Biochemist: Which surface does this minibinder cover on its target, the acyl-CoA thioesterase from Verrucomicrobiota?

The target sequence is: MAFDYVLERELAFYETDMAGIAHFSNFFRWMEITEHAFLKSLGFEPVVQEGDQFWGWPRVRASCDYHAPVRYGDRFQVHLFVKEIKQKSVVYFYRFRKVEADGSMTPMARAEMTSVYAGFDVPSQSMMALDLQTELLDKLEVAPPDLIKAARTHRP

The 94-residue starting binder is: SNLPFRFKLRVPPESIYLEVDNIPRAGKLAFDLLFAVHRLMMALDKGEDREEAIERAVERLRAIADKYGLYMKVMKDKDGNTVVILSTDPDLSN

Predicted structure:
Amino acid sequence: MAFDYVLERELAFYETDMAGIAHFSNFFRWMEITEHAFLKSLGFEPVVQEGDQFWGWPRVRASCDYHAPVRYGDRFQVHLFVKEIKQKSVVYFYRFRKVEADGSMTPMARAEMTSVYAGFDVPSQSMMALDLQTELLDKLEVAPPDLIKAARTHRP
Amino acid sequence: SNLPFRFKLRVPPESIYLEVDNIPRAGKLAFDLLFAVHRLMMALDKGEDREEAIERAVERLRAIADKYGLYMKVMKDKDGNTVVILSTDPDLSN
Repeated sequence: MAFDYVLERELAFYETDMAGIAHFSNFFRWMEITEHAFLKSLGFEPVVQEGDQFWGWPRVRASCDYHAPVRYGDRFQVHLFVKEIKQKSVVYFYRFRKVEADGSMTPMARAEMTSVYAGFDVPSQSMMALDLQTELLDKLEVAPPDLIKAARTHRP
Repeated sequence: SNLPFRFKLRVPPESIYLEVDNIPRAGKLAFDLLFAVHRLMMALDKGEDREEAIERAVERLRAIADKYGLYMKVMKDKDGNTVVILSTDPDLSN
């Protein structure tokens, strides 16, 4: 059973604008990378193809509350929490924090992302939301509400 | 998906909040919107005049709405923060 996942990264120059500040679109990419790493840690491939059928996790809703810019050379942590498990979707909460040279962490952003489990049929080019796999539900757990509440307020 | 795309920007005093419903899978629209928000964040971080920075962000979002044929509304929330909504649906309630 798992309810969180931590990814640590350093901001690369190609992820920045000409002033060395991260483009906002990277937060969504970082959330996707972290979600995929989380699923893989549970033994699930984020995208599965069998013949003309694909299964994946299209993201349908996102919110982000930004507190501080991220600059070239910054190290930061993406902390994913499982906020809600629905019949066909998972809601993730993300806490982004800069990792300072002394090891302390300072707030960057908070975000939520809703990902829907879906199948895609290549010949008909149709997509359908699907019930979450039983095997995934056996391994997935909603994070304790107090832990998410603490994460929203950037408490250590 | 047939569900309407919706983008909301809210600008409280100490942060920038955004929300996106029915995210396009591969869209220059999403990139353009996020870049406009990025420019707002940079302006505020540099200490530029807040009202002017928000006005410029609204102008950029209006240009994006025109480019992509989206409905747009600018309003204030109960705390006086600027809120901007763009959508494929003409119902732009907060």

Structural biologist: It covers a strand edge and the patch beside it. The binder's second strand pairs with the target's backbone from Val60 to Tyr66. Its first helix lies across the target's helical Phe24, Ser25 and Phe28 and reaches loop residues Asp17, His23 and Pro69. All structures and binding outcomes here are computed, not measured.

Biochemist: Does changing Met41 to Ile weaken the binder?

Structural biologist: No, predicted binding is far stronger. In the binder's first helix, either residue rests against target Phe24 and Tyr66, so the contacts alone don't explain the gain. Perhaps the stiffer, branched isoleucine fits those rings better than flexible methionine. This variant becomes the incumbent, the design that further changes build on.

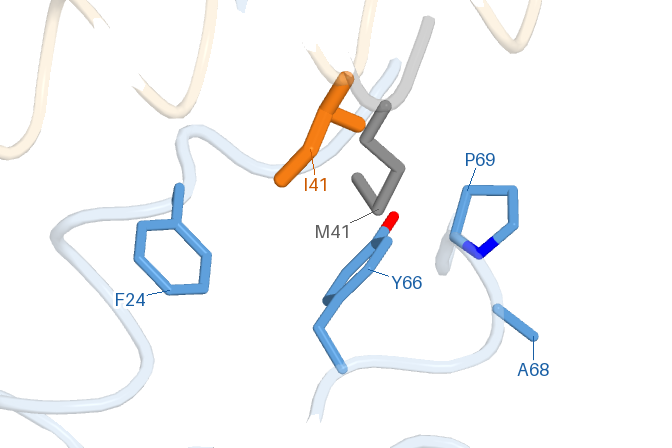
Binder Met41 to Ile near target Phe24 and Tyr66, with the old side chain gray, the new one orange and target residues blue. Each close-up shows one of several predicted models, with close polar atoms joined by dashes; only those that persist from model to model count as bonds in the text.

Biochemist: Is the Leu18 to Val variant better than the incumbent?

Structural biologist: Yes, it's predicted to be the better binder. On the binder's pairing strand, leucine touches target Phe24, Phe28 and Cys64. Valine keeps only the Phe24 contact and the backbone hydrogen bond with Cys64, while binder His38 gains packing against target Asp17. Valine's preference for strands may outweigh the lost contacts. Val18 is carried forward.

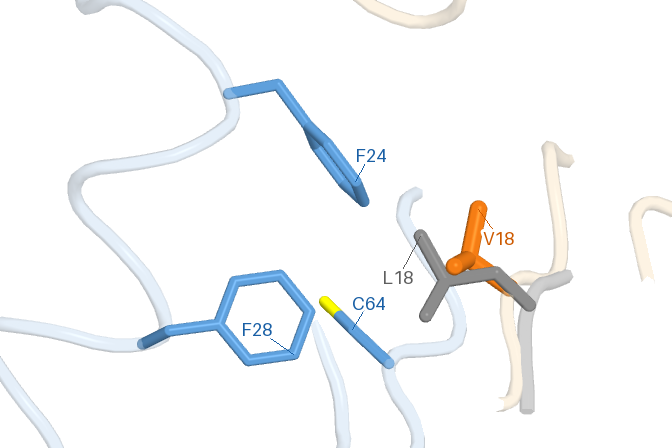
Binder Leu18 to Val beside target Phe24, Phe28 and Cys64.

Biochemist: Would I regret ordering Phe35 to Asp with Asp45 to Leu?

Structural biologist: No, modelled binding improves, and both helix changes stay. Binder Asp35 lies against target His23, as phenylalanine does, and adds a hydrogen bond to it. Leu45 trades a salt bridge with target Arg71 and contact with Ile21 for packing against Pro69. Binder Phe31 and Met42 also gain contacts, while Ile23 loses its backbone bond to target Val60. A polar partner plausibly suits His23, but this variant can't apportion the credit.

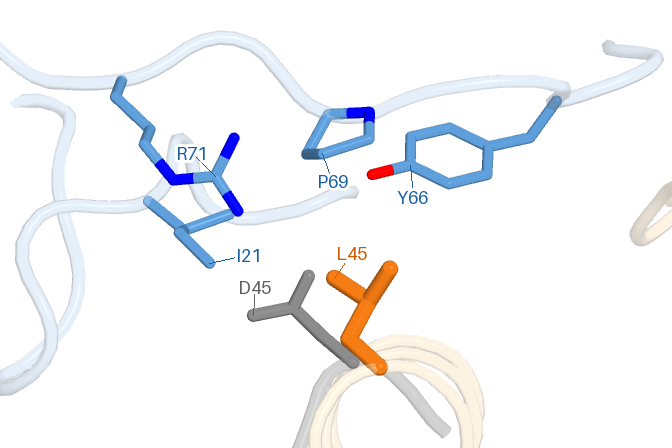
Binder Asp45 to Leu among target Ile21, Pro69 and Arg71.

Biochemist: Does Ile16 to Val make a weaker binder?

Structural biologist: Not weaker, just equivalent in the predictions. This binder strand residue holds target Tyr66 through a backbone hydrogen bond, which valine preserves, so the missing methyl group seems unimportant. The incumbent keeps Ile16.

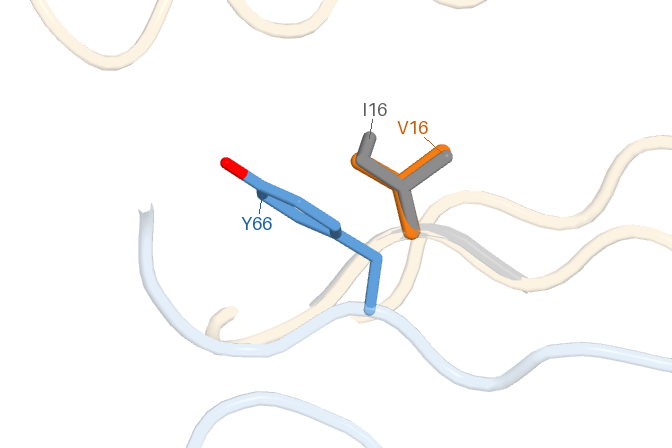
Binder Ile16 to Val next to target Tyr66.

Biochemist: Does Phe31 to Asp beat the incumbent?

Structural biologist: No, they're computed to be on par. From the binder's helix, Phe31 leans on target His23 and Ser25, whereas aspartate makes no lasting contact. That packing apparently adds little, and the incumbent stands.

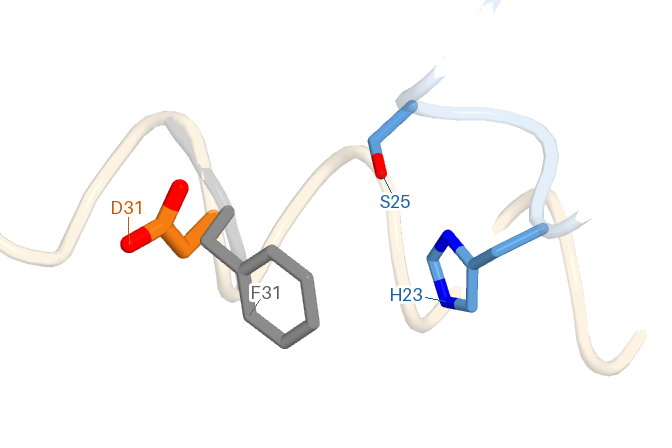
Binder Phe31 to Asp near target His23 and Ser25.

Biochemist: Is His38 to Asn an order I'd regret?

Structural biologist: Not really; expected binding is unchanged. Asparagine loses this helix position's hydrogen bond and packing with target Asp17. It still sits against target His23 and Phe24 and bonds to the Phe24 backbone, which may be the more important job. His38 stays.

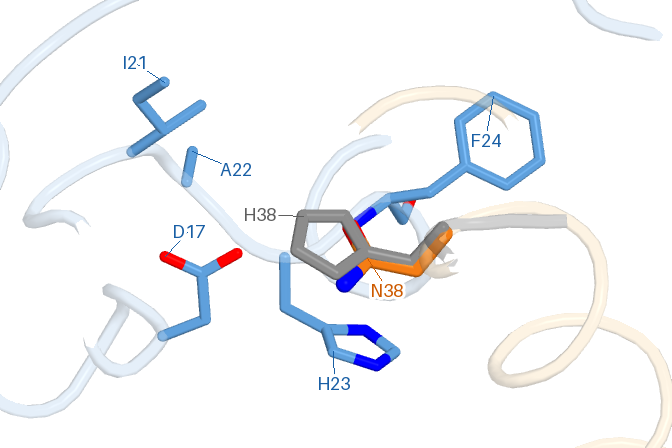
Binder His38 to Asn among target Asp17, His23 and Phe24.

Biochemist: Do Ser15 to Leu and Ile41 to Leu together weaken binding?

Structural biologist: Yes, the variant is predicted to be far weaker. In a binder loop, Ser15 hydrogen-bonds to target Asp65 and touches His67; leucine exchanges those contacts for Tyr66. Leu41 still meets target Phe24 and Tyr66, but elsewhere packing against target Arg61 and Asp17 is reduced. The lost polar contact, the altered branching at 41, or both could be responsible. Neither change is kept.

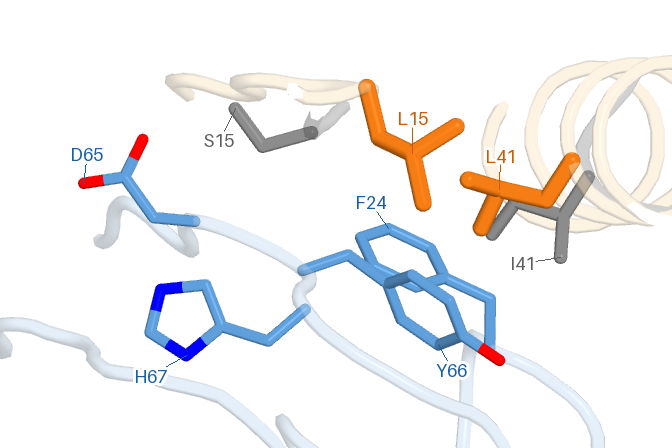
Binder Ser15 to Leu and Ile41 to Leu with target Phe24, Asp65, Tyr66 and His67.

Biochemist: Is a variant combining Ile16 to Val, Tyr17 to His and Met42 to Arg the better binder?

Structural biologist: No, it's modelled as level with the incumbent, which stays. Val16 retains the backbone bond to target Tyr66. Binder Tyr17 lies over target Ser63 and Asp65, while histidine touches only Asp65 and hydrogen-bonds to it. On the helix, Arg42 replaces packing against target Asp17 and Ile21 with a salt bridge to Asp17. Binder Glu19 loses packing with target Arg61. These exchanges may be minor or may cancel.

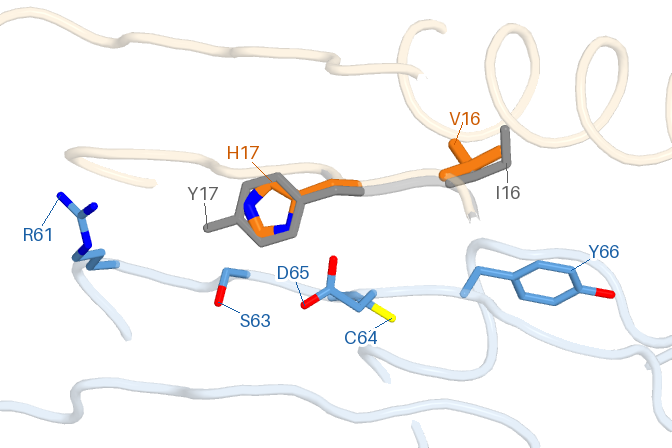
Binder Tyr17 to His and Ile16 to Val along target Ser63, Asp65 and Tyr66.

Biochemist: Would I be sorry to order Tyr17 to Phe?

Structural biologist: Not really; predicted binding holds steady. Either ring covers Ser63 and Asp65 on the target strand, although binder Glu19 again slips off target Arg61. The hydroxyl looks dispensable, but the incumbent retains tyrosine.

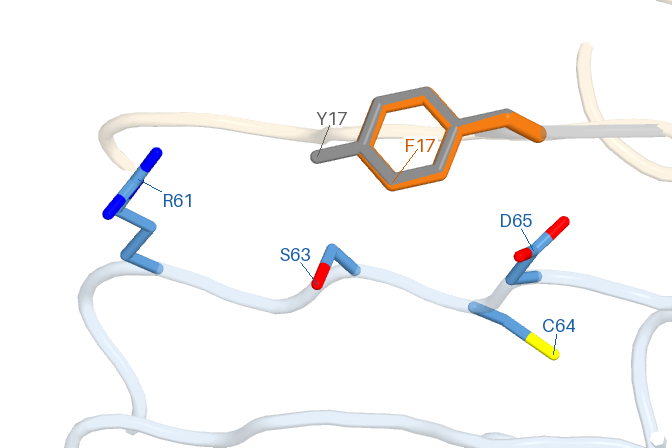
Binder Tyr17 to Phe near target Arg61, Ser63 and Asp65.

Biochemist: Is the binder weaker with Met42 to Arg alone?

Structural biologist: No, it's computed to be equivalent. Methionine touches the target loop at Asp17 and Ile21; arginine keeps the Ile21 contact and forms a salt bridge with Asp17. The cost of taking water away from those charges may offset their attraction. The change isn't adopted.

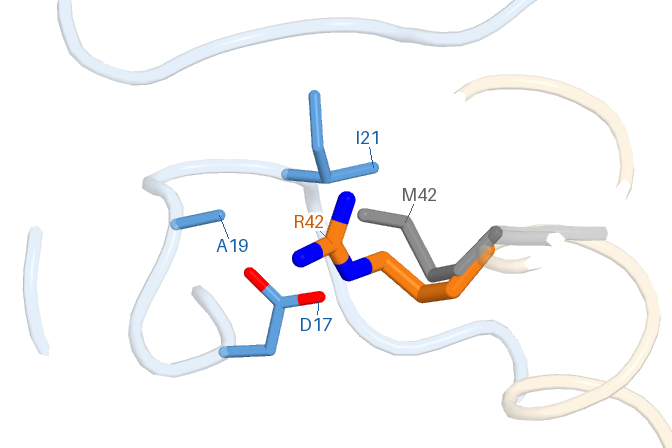
Binder Met42 to Arg beside target Asp17 and Ile21.

Biochemist: Does Phe31 to Asp with Leu45 to Asp outperform the incumbent?

Structural biologist: No, the predictions put them on par, so the incumbent holds. Asp31 gives up target His23 and Ser25, and Asp45 leaves target Pro69 to regain Ile21 and the Arg71 salt bridge. The backbone bond to target Val60 returns, while binder Asp35 loses packing against His23. Since reverting position 45 is tolerated, Asp35 is the likelier source of their earlier joint gain.

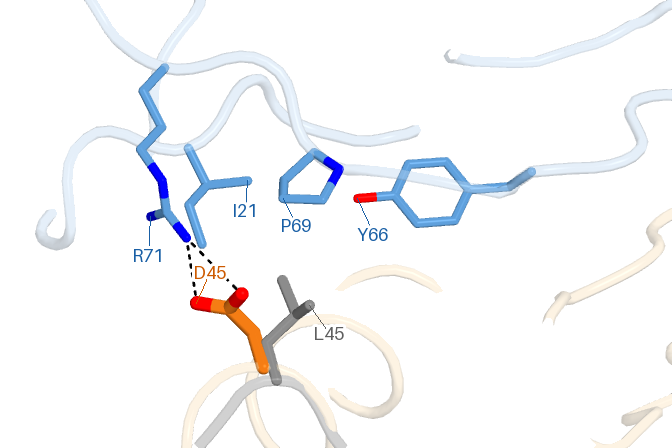
Binder Leu45 to Asp among target Ile21, Pro69 and Arg71.

Biochemist: Would I regret Leu34 to Phe with Ile41 to Leu?

Structural biologist: Probably; modelled binding gets worse, and both are dropped. Helix position 34 still meets target Phe24, Ser25 and Phe28, and 41 still meets Phe24 and Tyr66. Binder Met42 loses target Asp17, but the contacts explain little. Both variants carrying Leu41 fare poorly, which suggests shape matters there, though neither isolates it.

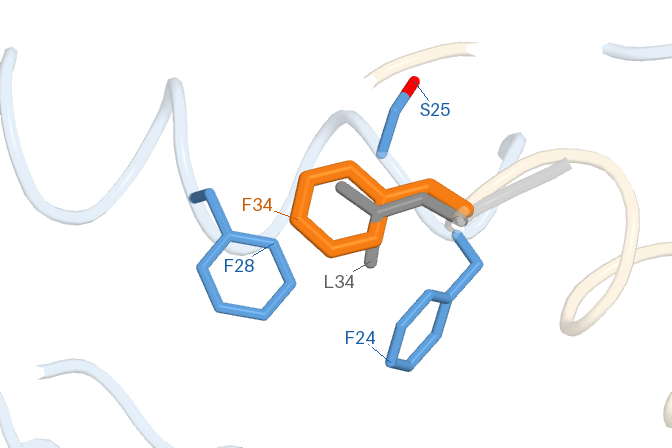
Binder Leu34 to Phe against target Phe24, Ser25 and Phe28.

Biochemist: Does Ile41 to Pro weaken the binder?

Structural biologist: Yes, predicted binding is far weaker. Proline keeps target Phe24 but no longer reaches Tyr66. Binder Val18 loses Phe24 as Ile16 picks it up, and Met42 loses target Asp17. Proline lacks the backbone amide hydrogen a helix uses, so it probably distorts the helix as well as filling less space. Ile41 stays.

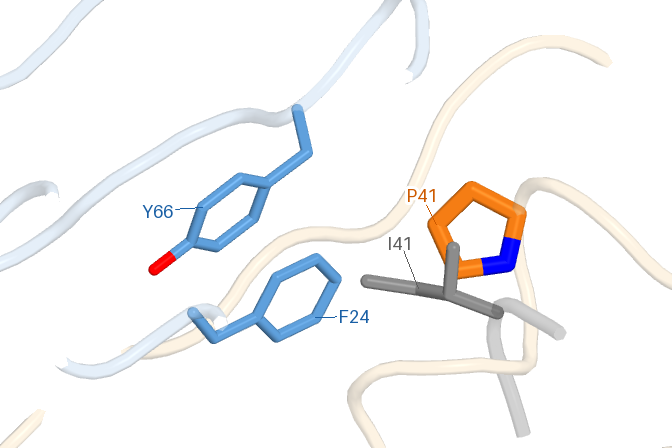
Binder Ile41 to Pro beside target Phe24 and Tyr66.

Biochemist: Is His38 to Asn with Met42 to Gln better than the incumbent?

Structural biologist: No, they're expected to bind about equally. Both new amides hydrogen-bond to target Asp17, while packing against Asp17 and Ile21 is lost. Binder Asn38 preserves the contacts with target His23 and Phe24, including the backbone bond, and so seems an adequate substitute. The incumbent is unchanged.

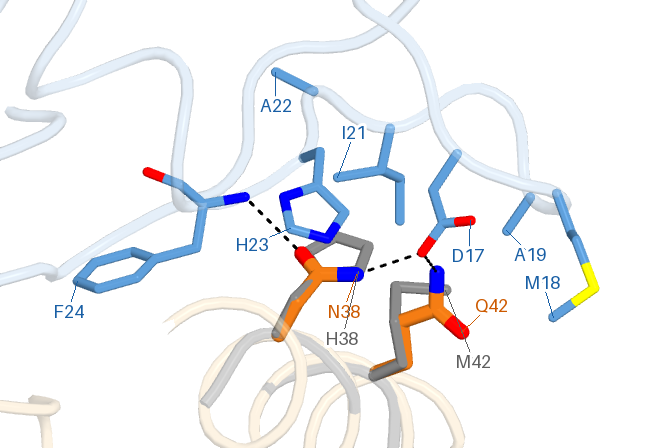
Binder His38 to Asn and Met42 to Gln near target Asp17, Ile21, His23 and Phe24.

Biochemist: Would I regret ordering Ala30 to Leu, Phe31 to Asp and Met42 to Ala together?

Structural biologist: No, computed binding improves, and all three helix changes are kept. Position 30 has no persistent target contact either way, Asp31 lets go of target His23 and Ser25, and Ala42 leaves target Ile21 and only grazes Asp17. The gains lie elsewhere: binder Ile23 recovers its backbone bond with target Val60, binder Arg25 meets target Met127, and binder Leu45 reaches target Ile21. The binder may settle differently, but no single change can be credited.

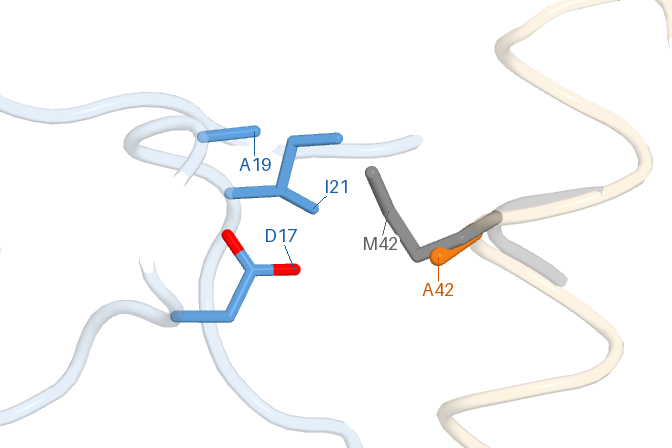
Binder Met42 to Ala near target Asp17, Ala19 and Ile21.

Biochemist: Does Val20 to Met with His38 to Leu give a weaker binder?

Structural biologist: Yes, a far weaker one by prediction, so neither is kept. On the strand, Met20 keeps the backbone bond to target Ala62 and adds contact with Phe28. Leu38 touches target Asp17, Ile21 and His23, but loses Phe24 and the hydrogen bonds histidine makes. Binder Ile23 gains target Ala62 but loses its Val60 bond, and the packing of binder Arg25 and Asp35 goes too. Leaving polar target groups unpaired may be costly, though methionine's bulk could also contribute.

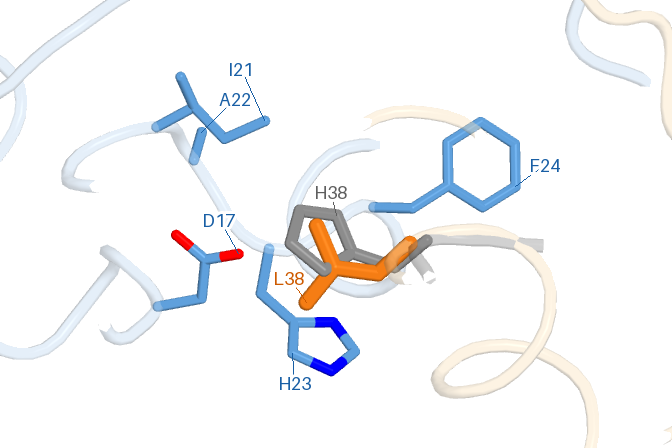
Binder His38 to Leu among target Asp17, Ile21, His23 and Phe24.

Biochemist: Which design comes out best overall?

Structural biologist: The incumbent carrying Val18, Leu30, Asp31, Asp35, Ile41, Ala42 and Leu45. It is predicted to bind far better than the start, with a confidently modelled interface.

Its sequence is: SNLPFRFKLRVPPESIYVEVDNIPRAGKLLDDLLDAVHRLIAALLKGEDREEAIERAVERLRAIADKYGLYMKVMKDKDGNTVVILSTDPDLSN

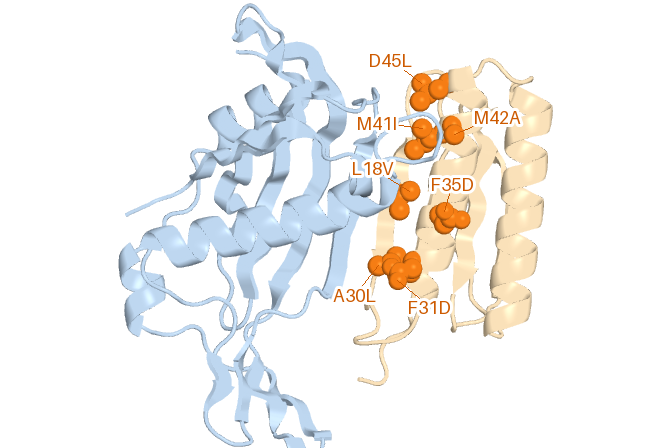
The final complex, with the target pale blue, the binder pale orange and side chains that differ from the start as orange spheres.

Biochemist: So what does this target want from a binder?

Structural biologist: The predictions favor backbone pairing along target Val60, Ala62, Cys64 and Tyr66, with aliphatic side chains gathered around target Phe24: binder Val18, Leu34, Val37 and Ile41. The clearest preferences are for beta-branched residues, isoleucine at 41 and valine at 18.

Beside that cluster, they favor polar partners, probably aspartate at binder position 35 for target His23, and histidine or asparagine at 38 for the target's Phe24 backbone. Binder positions 16 and 17 accept similar side chains, while 31, 42 and 45 tolerate quite different ones.

They argue against proline at 41, and against returning to methionine there. Leucine at 15, 38 or 41, methionine at 20 and phenylalanine at 34 also deserve caution, although each appears only alongside another change.